# Reading a minibinder interface on an Acidobacteriota carrier domain

The target, a carrier domain-containing protein from Acidobacteriota (possibly just one domain of it): MLDWTMGLDLVEIVMRTEEEFDIEISDPEAEAIKTPGELINFVKTRPEVVRQELKEEEIRNRIWSILEDELGIKREEWTDNSRFIEDMNAG

The starting design, a 94-residue minibinder: MKVKVMIIIGEKGRIRIFVERNGVPLPSIRLKSEKRFDLKDFRRVLEEVADIVFEELKKKLGFSKKEVEKLRKYALTEFMFSKHSLIIILTYIN

Here is the predicted structure of the unmutated complex.
């Protein structure tokens, strides 16, 4: 019904990330992002984000906050290499 | 025709539109509105975004004016909330 390649949780994570950093994440880019580490690396390399001169730790913390909020799980329950769908119950 | 349209509206005006037509998912549509939405006033939000959504269906996904008029007039409309988004689902079968 909703997403033939991506669940509602992932769509909302992507949208919140775009809003948080004022960036755009295309559908092919979003589909390629499977883990928190990949999302962090994508965001930190965006020209829009680089120009803000945010420290990587701040970028990471904001993304982790989005993930905890959207997925309803605690930070200690996953790592940057955990897969959203398989390991973090994103659906 | 069987059409499902899911519209996801963020608090800061980002909009995503996902469409299935006759069981086939179509490319999604991204929009950014300059308007700020009170997502709890969900019927008003639909009124404010409907023209934009239906115009994008015509421009990007090839819907005819007649098909859009059928969706506007006859689609079953459902509203759902997530933590930070309003989700509007339009379902038309005929």
């Amino acid at each position: 019904m909703l997403d033939w390649t991506m669940g509602l949780d992932l769509v909302e994570i992507v949208m919140r990330t775009e809003e948080e950093f004022d960036i755009e994440i295309s559908d092919p880019e979003a589909e390629a992002i499977k883990t928190p580490g990949e999302l962090i690396n994508f965001v930190k390399t965006r020209p829009e984000v680089v120009r803000q001169e945010l420290k990587e730790e701040e970028i990471r913390n904001r993304i982790w906050s989005i993930l905890e909020d959207e997925l309803g799980i605690k930070r200690e329950e996953w790592t940057d290499n955990s897969r959203f769908i398989e390991d973090m119950n994103a659906g | 025709m069987k059409v499902k349209v899911m519209i996801i509206i963020g608090e800061k005006g980002r909009i995503r539109i996902f469409v299935e037509r006759n069981g086939v998912p179509l490319p999604s549509i991204r929009l950014k509105s300059e308007k700020r939405f009170d997502l709890k006033d969900f019927r008003r939000v639909l009124e404010e975004v409907a023209d934009i959504v239906f115009e994008e269906l015509k421009k990007k996904l090839g819907f005819s004016k007649k098909e859009v008029e059928k969706l506007r007039k006859y689609a079953l409309t459902e509203f759902m909330f997530s933590k930070h988004s309003l989700i509007i689902i339009l379902t038309y079968i005929n």

The site on the target combined a greasy helical surface (W4, L8, V11, V14, M15) with many acids. E12, E18, E19, D27, D69 and E70 lay in helices, as did the basic R16, while D22 and E24 sat in a loop. The binder laid its strands across this surface, with I8, F18 and I87 on the hydrophobic part and R14, R16, R30 and K32 paired with acids.

All structures and outcomes here were computed predictions, untested by experiment. Each candidate was built on the best design so far, which I call the template. Mutation positions always refer to the binder.

## Candidate 1

The mutations were M to V at position 6, G to Y at position 13 and S to K at position 28. Set against the starting design, this variant's predicted binding was inferior.

The model could not place it on the target with confidence, so there were no new contacts to read. Originally, the binder's strand residues M6 and G13 had only grazed target L2 and E19, respectively, while its loop residue S28 hydrogen-bonded to target D27. Losing that bond may have mattered, but the three effects could not be separated.

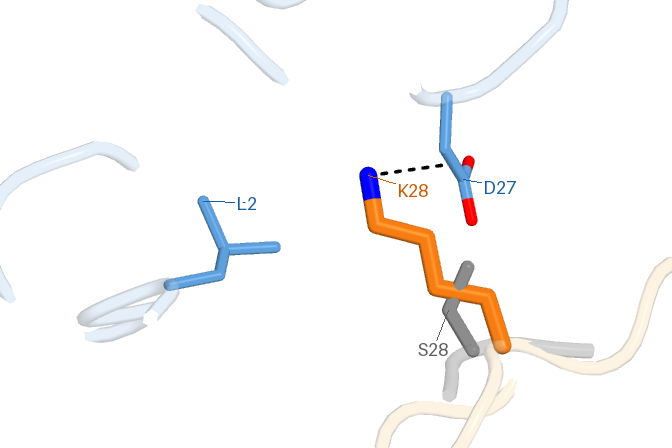
S to K at position 28 with target L2 and D27, showing the old side chain in gray, the new one in orange and target residues in blue. Here and below, any dashes link polar atoms that lie close in one sampled model; the text counts only contacts that most of the models share.

## Candidate 2

Swapped into the starting design, G to L at position 10, P to K at position 25 and K to E at position 40 greatly boosted predicted binding.

In the first strand, glycine 10 had hardly reached target M15 and E19. Leucine rested against both, and against target R16. Even charged residues have hydrocarbon stems on which a leucine can lie. The binder's new loop residue K25 formed a salt bridge with target D3 and leaned on W4, where proline had made no lasting contact. Position 40 stayed out of the interface. The binder also gained hydrogen bonds from its S28 backbone to target D27 and from S85 to target E12. All three mutations went into the template.

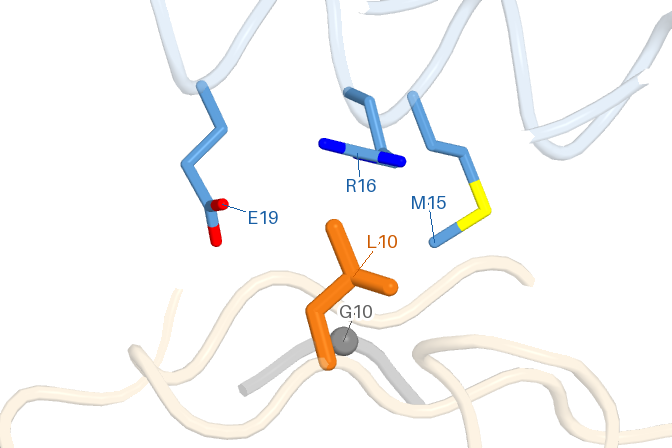
G to L at position 10, with target M15, R16 and E19.

## Candidate 3

When L to G at position 10 was introduced, the modelled complex was much weaker.

This reversion isolated the leucine. Without a side chain, the position lost target R16 and only brushed M15 and E19. Binder K25 also left target W4, and binder S85 lost its bond to target E12. I infer that leucine both filled a gap and steadied contacts farther away. It stayed in the template.

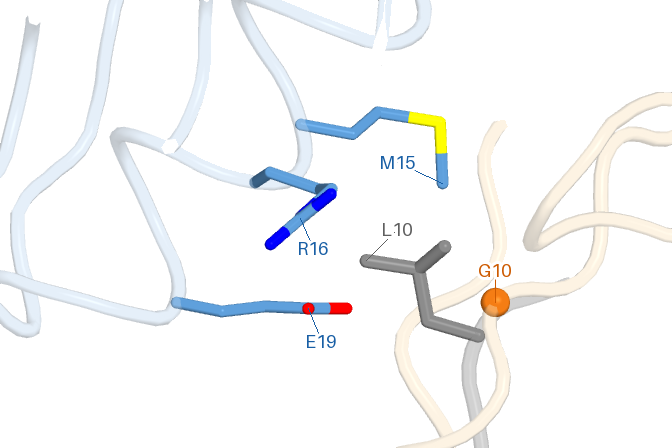
L to G at position 10, with target M15, R16 and E19.

## Candidate 4

In comparison to the template, the binder carrying S to P at position 85 showed a large loss of predicted affinity.

Serine, in the fifth strand, had hydrogen-bonded to target E12. Proline still touched that glutamate but had no donor to offer it. The binder picked up some contacts elsewhere, but its K25 lost target D3 and its S28 backbone lost target D27. The missing hydroxyl was a plausible cause, as was proline's poor fit in strands.

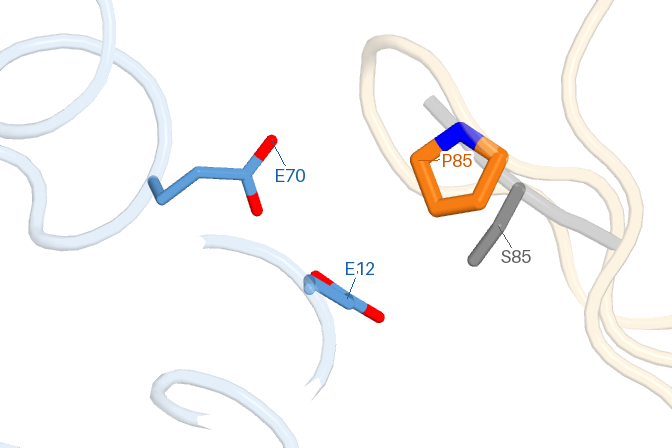
S to P at position 85, with target E12 and E70.

## Candidate 5

The model suggested that R to E at position 14, I to L at position 15 and I to V at position 87 left affinity far lower than before.

From the second strand, binder R14 had formed a salt bridge with target D22, hydrogen-bonded to the backbone of E18 and lain along E18 and E19. Glutamate kept only the E19 contact, putting like charges together. Position 15 still just skimmed target M15, and position 87 still met target L8. The charge reversal was the likeliest culprit, though it was not tested alone.

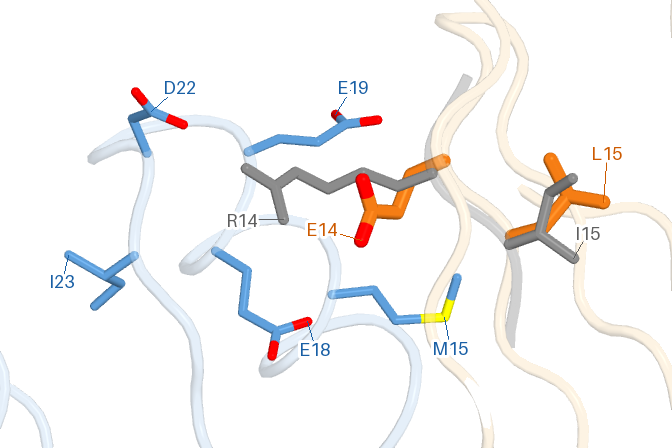
R to E at position 14 and I to L at position 15, with target M15, E18, E19, D22 and I23.

## Candidate 6

For this binder, R to L at position 16, F to G at position 18 and P to Y at position 27 strongly hindered predicted binding.

Leucine 16 kept the arginine's contact with target M15 but could not replace its salt bridge to D27. Farther along the second strand, binder F18 had covered target W4 and V11, whereas glycine scarcely reached W4. In the loop, tyrosine 27 lost the proline's faint touch on target M1. Removing either the charge or the aromatic cover could have been costly.

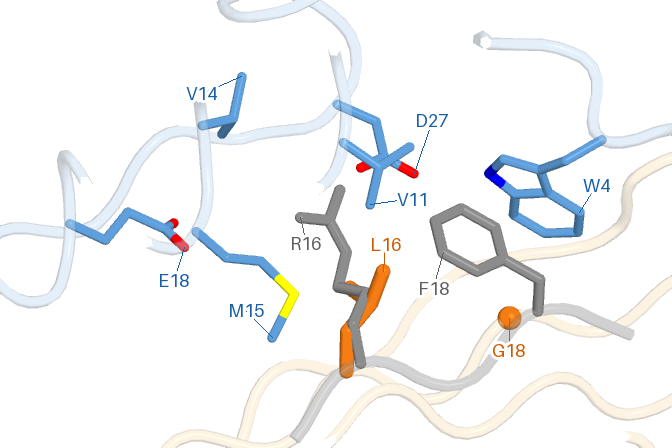
R to L at position 16 and F to G at position 18, with target W4, V11, V14, M15, E18 and D27.

## Candidate 7

The variant with L to M at position 26 was set against the template, and its predicted binding was about the same.

This loop leucine had only grazed target M1, and methionine found no regular partner. Neighboring binder K25 lost its contacts with target D3 and W4 at no evident cost, suggesting that they were dispensable. The template kept leucine.

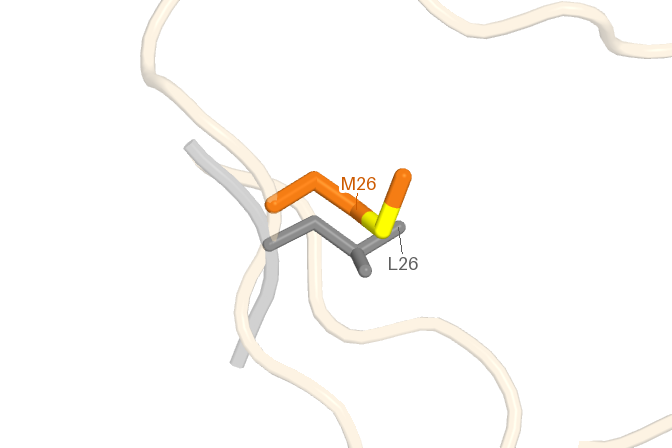
L to M at position 26, with no target residue close enough to be drawn.

## Candidate 8

Swapped into the template, I to M at position 8, K to Y at position 12 and K to R at position 83 impaired predicted binding.

Methionine 8 met target V11 and M15 just as isoleucine had. Loop residue 12 largely withdrew from target E19, and binder L10 lost E19 too. At loop position 83, arginine moved the hydrogen bond from the backbone of target D69 to that of E70. Poorer coverage of E19 might explain the decline, but new contacts appeared elsewhere, so the picture was mixed.

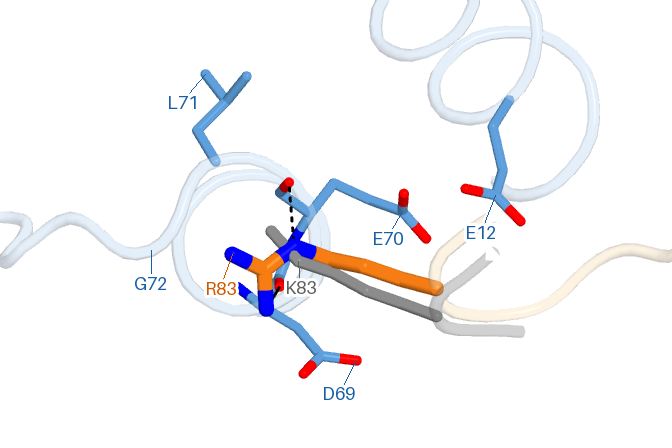
K to R at position 83, with target E12, D69, E70, L71 and G72.

## Candidate 9

When L to I at position 10, R to F at position 14 and K to Y at position 32 were introduced, the predicted complex was much weaker.

Isoleucine 10 reached target M15 but neither R16 nor E19, perhaps because it branches closer to the backbone than leucine. Phenylalanine 14 retained only target E19, and tyrosine 32, in the third strand, made no persistent contact. Both replaced residues that had formed salt bridges with target D22, so the binder no longer paired with that acid.

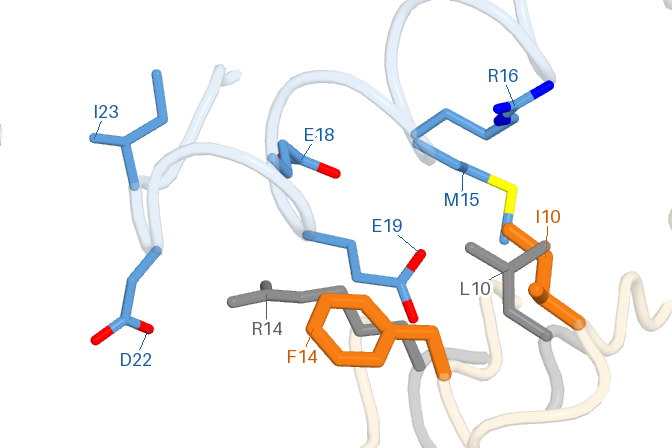
R to F at position 14 and L to I at position 10, with target M15, R16, E18, E19, D22 and I23.

## Candidate 10

In comparison to the template, the binder carrying K to E at position 4, K to D at position 12 and L to M at position 26 showed a large loss of computed affinity.

Position 4, in the first strand, shifted from target W4 to M1 and L2, hydrogen-bonding to the L2 backbone. Aspartate 12 put negative charge beside target E19, where lysine had rested, and binder L10 lost target R16 and E19. Since methionine 26 had been neutral alone, suspicion fell on the two charge reversals against an acidic target.

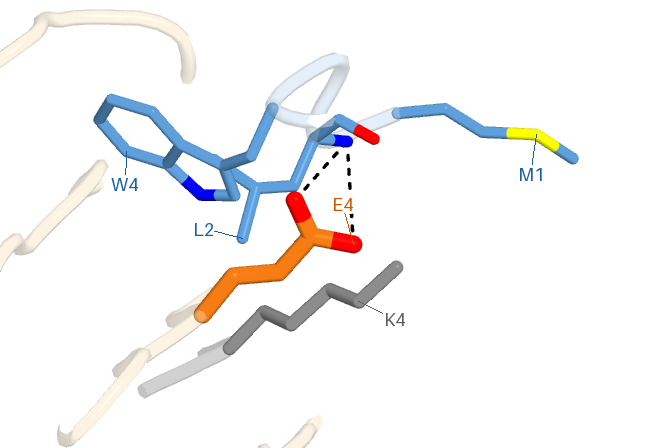
K to E at position 4, with target M1, L2 and W4.

## Candidate 11

The model suggested that R to P at position 30 left affinity higher than before.

This third-strand arginine had formed a salt bridge with target E18, hydrogen-bonded to the I25 backbone and touched E24. Proline kept only E24. However, binder R14 and R16 gained hydrogen bonds to the backbones of target I23 and I25, respectively, and binder M6 reached target L8. My reading is that removing a crowded arginine let its neighbors engage the target loop better. Proline was carried forward.

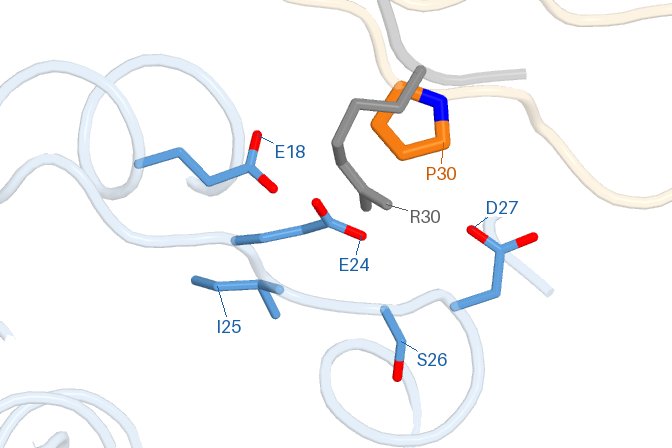
R to P at position 30, with target E18, E24, I25, S26 and D27.

## Candidate 12

For this binder, L to N at position 10, I to Y at position 15 and K to F at position 83 strongly hindered predicted binding.

The polar asparagine gave up leucine's packing against target M15 and R16 and only brushed E19. Tyrosine 15 remained as marginal as isoleucine. Binder K83 had hydrogen-bonded to the backbones of target D69 and E70, which phenylalanine's ring could not do, and adjacent binder H84 lost target R16. Either weakened region could have contributed.

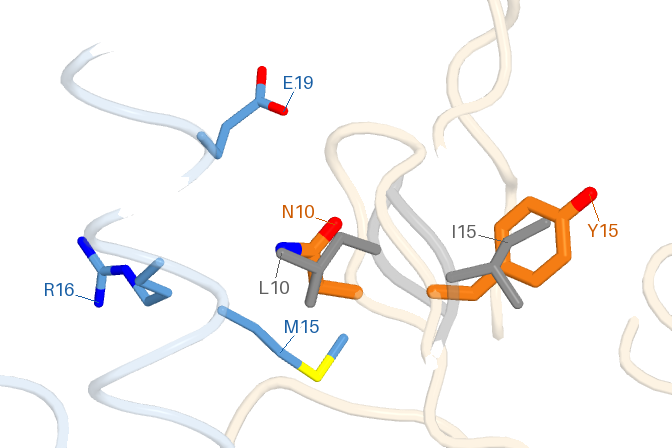
L to N at position 10 and I to Y at position 15, with target M15, R16 and E19.

## Candidate 13

The variant with I to V at position 8, S to L at position 33 and I to V at position 87 was set against the template, and its predicted binding was superior.

Valine 8 kept target V11 and M15, valine 87 kept target L8, and position 33 in the third strand stayed away from the target. Binder K25 gained target T5 and binder S85 settled against target E12, while binder P30 left target E24. Smaller side chains may have allowed closer seating, but the contacts did not clearly explain the gain. All three mutations joined the template.

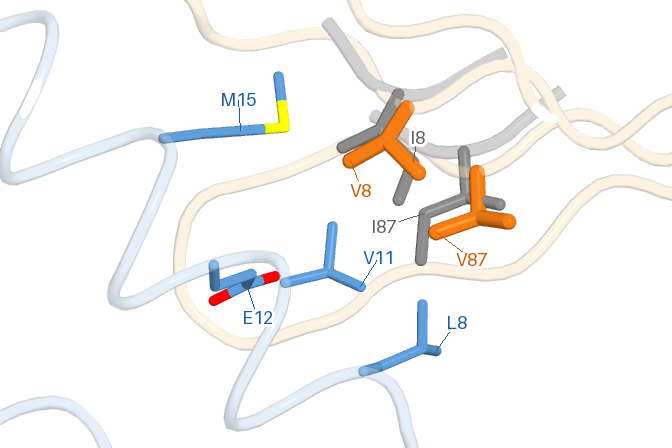
I to V at positions 8 and 87, with target L8, V11, E12 and M15.

## Candidate 14

Swapped into the template, S to K at position 28 severely impaired predicted binding.

Serine had held target D27 through both its hydroxyl and its backbone. Lysine traded those hydrogen bonds for a salt bridge, while binder R16 lost its own bridge to D27 and binder K25 left target T5. The long lysine apparently competed with the arginine and disrupted a close fit. The same mutation may have contributed to the first candidate's result.

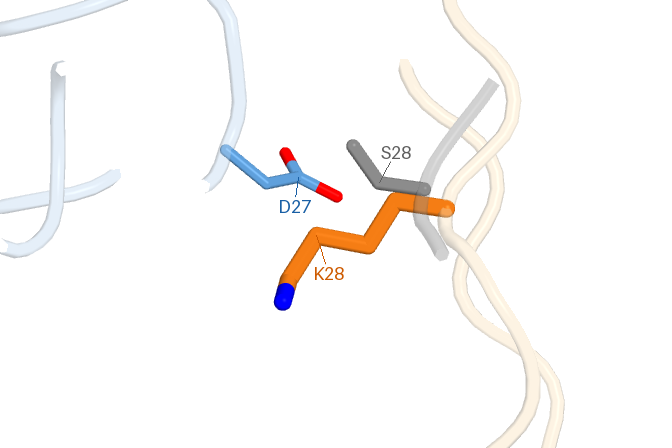
S to K at position 28, with target D27.

## Candidate 15

When L to E at position 10, I to M at position 15 and R to E at position 16 were introduced, the modelled complex was much weaker.

No reliable binding arrangement emerged. Binder L10 had lain beside target E19, and binder R16 had bridged target E18 and D27, so both glutamates would probably have faced repulsion. Position 15 had contributed little direct contact.

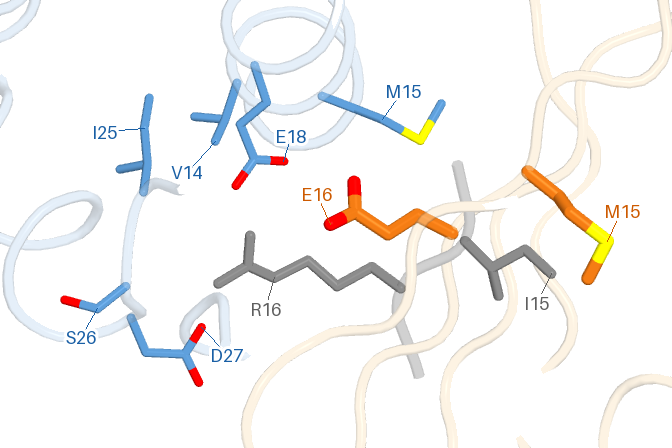
R to E at position 16 and I to M at position 15, with target V14, M15, E18, I25, S26 and D27.

## Candidate 16

In comparison to the template, the binder carrying K to Y at position 12, R to Q at position 16 and K to H at position 83 showed a large loss of predicted affinity.

Glutamine 16 kept target M15 but lost the salt bridges to E18 and D27 and the bond to the I25 backbone. Tyrosine 12 left target E19, and histidine 83 bonded to the backbone of target E70 instead of D69. Binder R14 also let go of target E18 and D22. Removing so much positive charge probably loosened the whole acidic side of the interface.

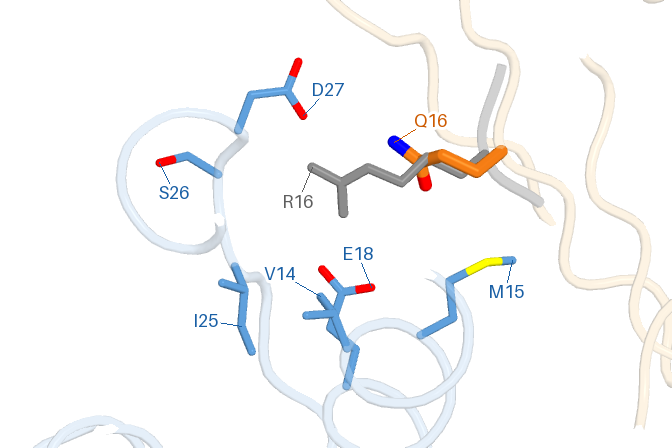
R to Q at position 16, with target V14, M15, E18, I25, S26 and D27.

## What this target wants from a binder

The best design overall was candidate 13: MKVKVMIVILEKGRIRIFVERNGVKLPSIPLKLEKRFDLEDFRRVLEEVADIVFEELKKKLGFSKKEVEKLRKYALTEFMFSKHSLVIILTYIN

It carried V8, L10, K25, P30, L33, E40 and V87. Its interface was modelled confidently, and its predicted binding was far better than the starting design's.

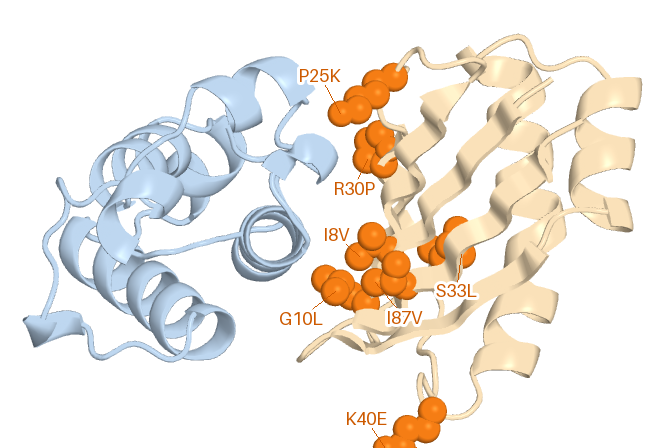
The final complex, with the target in pale blue, the binder in pale orange and side chains that differ from the start as orange spheres.

The predictions favored a hydrophobic center, with binder M6, V8, F18 and V87 covering target W4, L8, V11 and M15. Leucine at binder position 10, spanning target M15, R16 and E19, had direct support from its reversion.

Around that center, they favored well-placed positive charges: binder R14 and K32 at target D22, R16 at target E18 and D27, K12 beside target E19, and K83 near target D69 and E70. That evidence came from combined mutations. Single mutations supported small hydrogen-bonding serines at binder positions 28 and 85, facing target D27 and E12.

The predictions argued against acids at binder positions 10, 12, 14 and 16, and against proline at 85. They also argued against adding positive charge indiscriminately: serine outperformed lysine at position 28 and proline outperformed arginine at position 30, although each basic residue formed a salt bridge.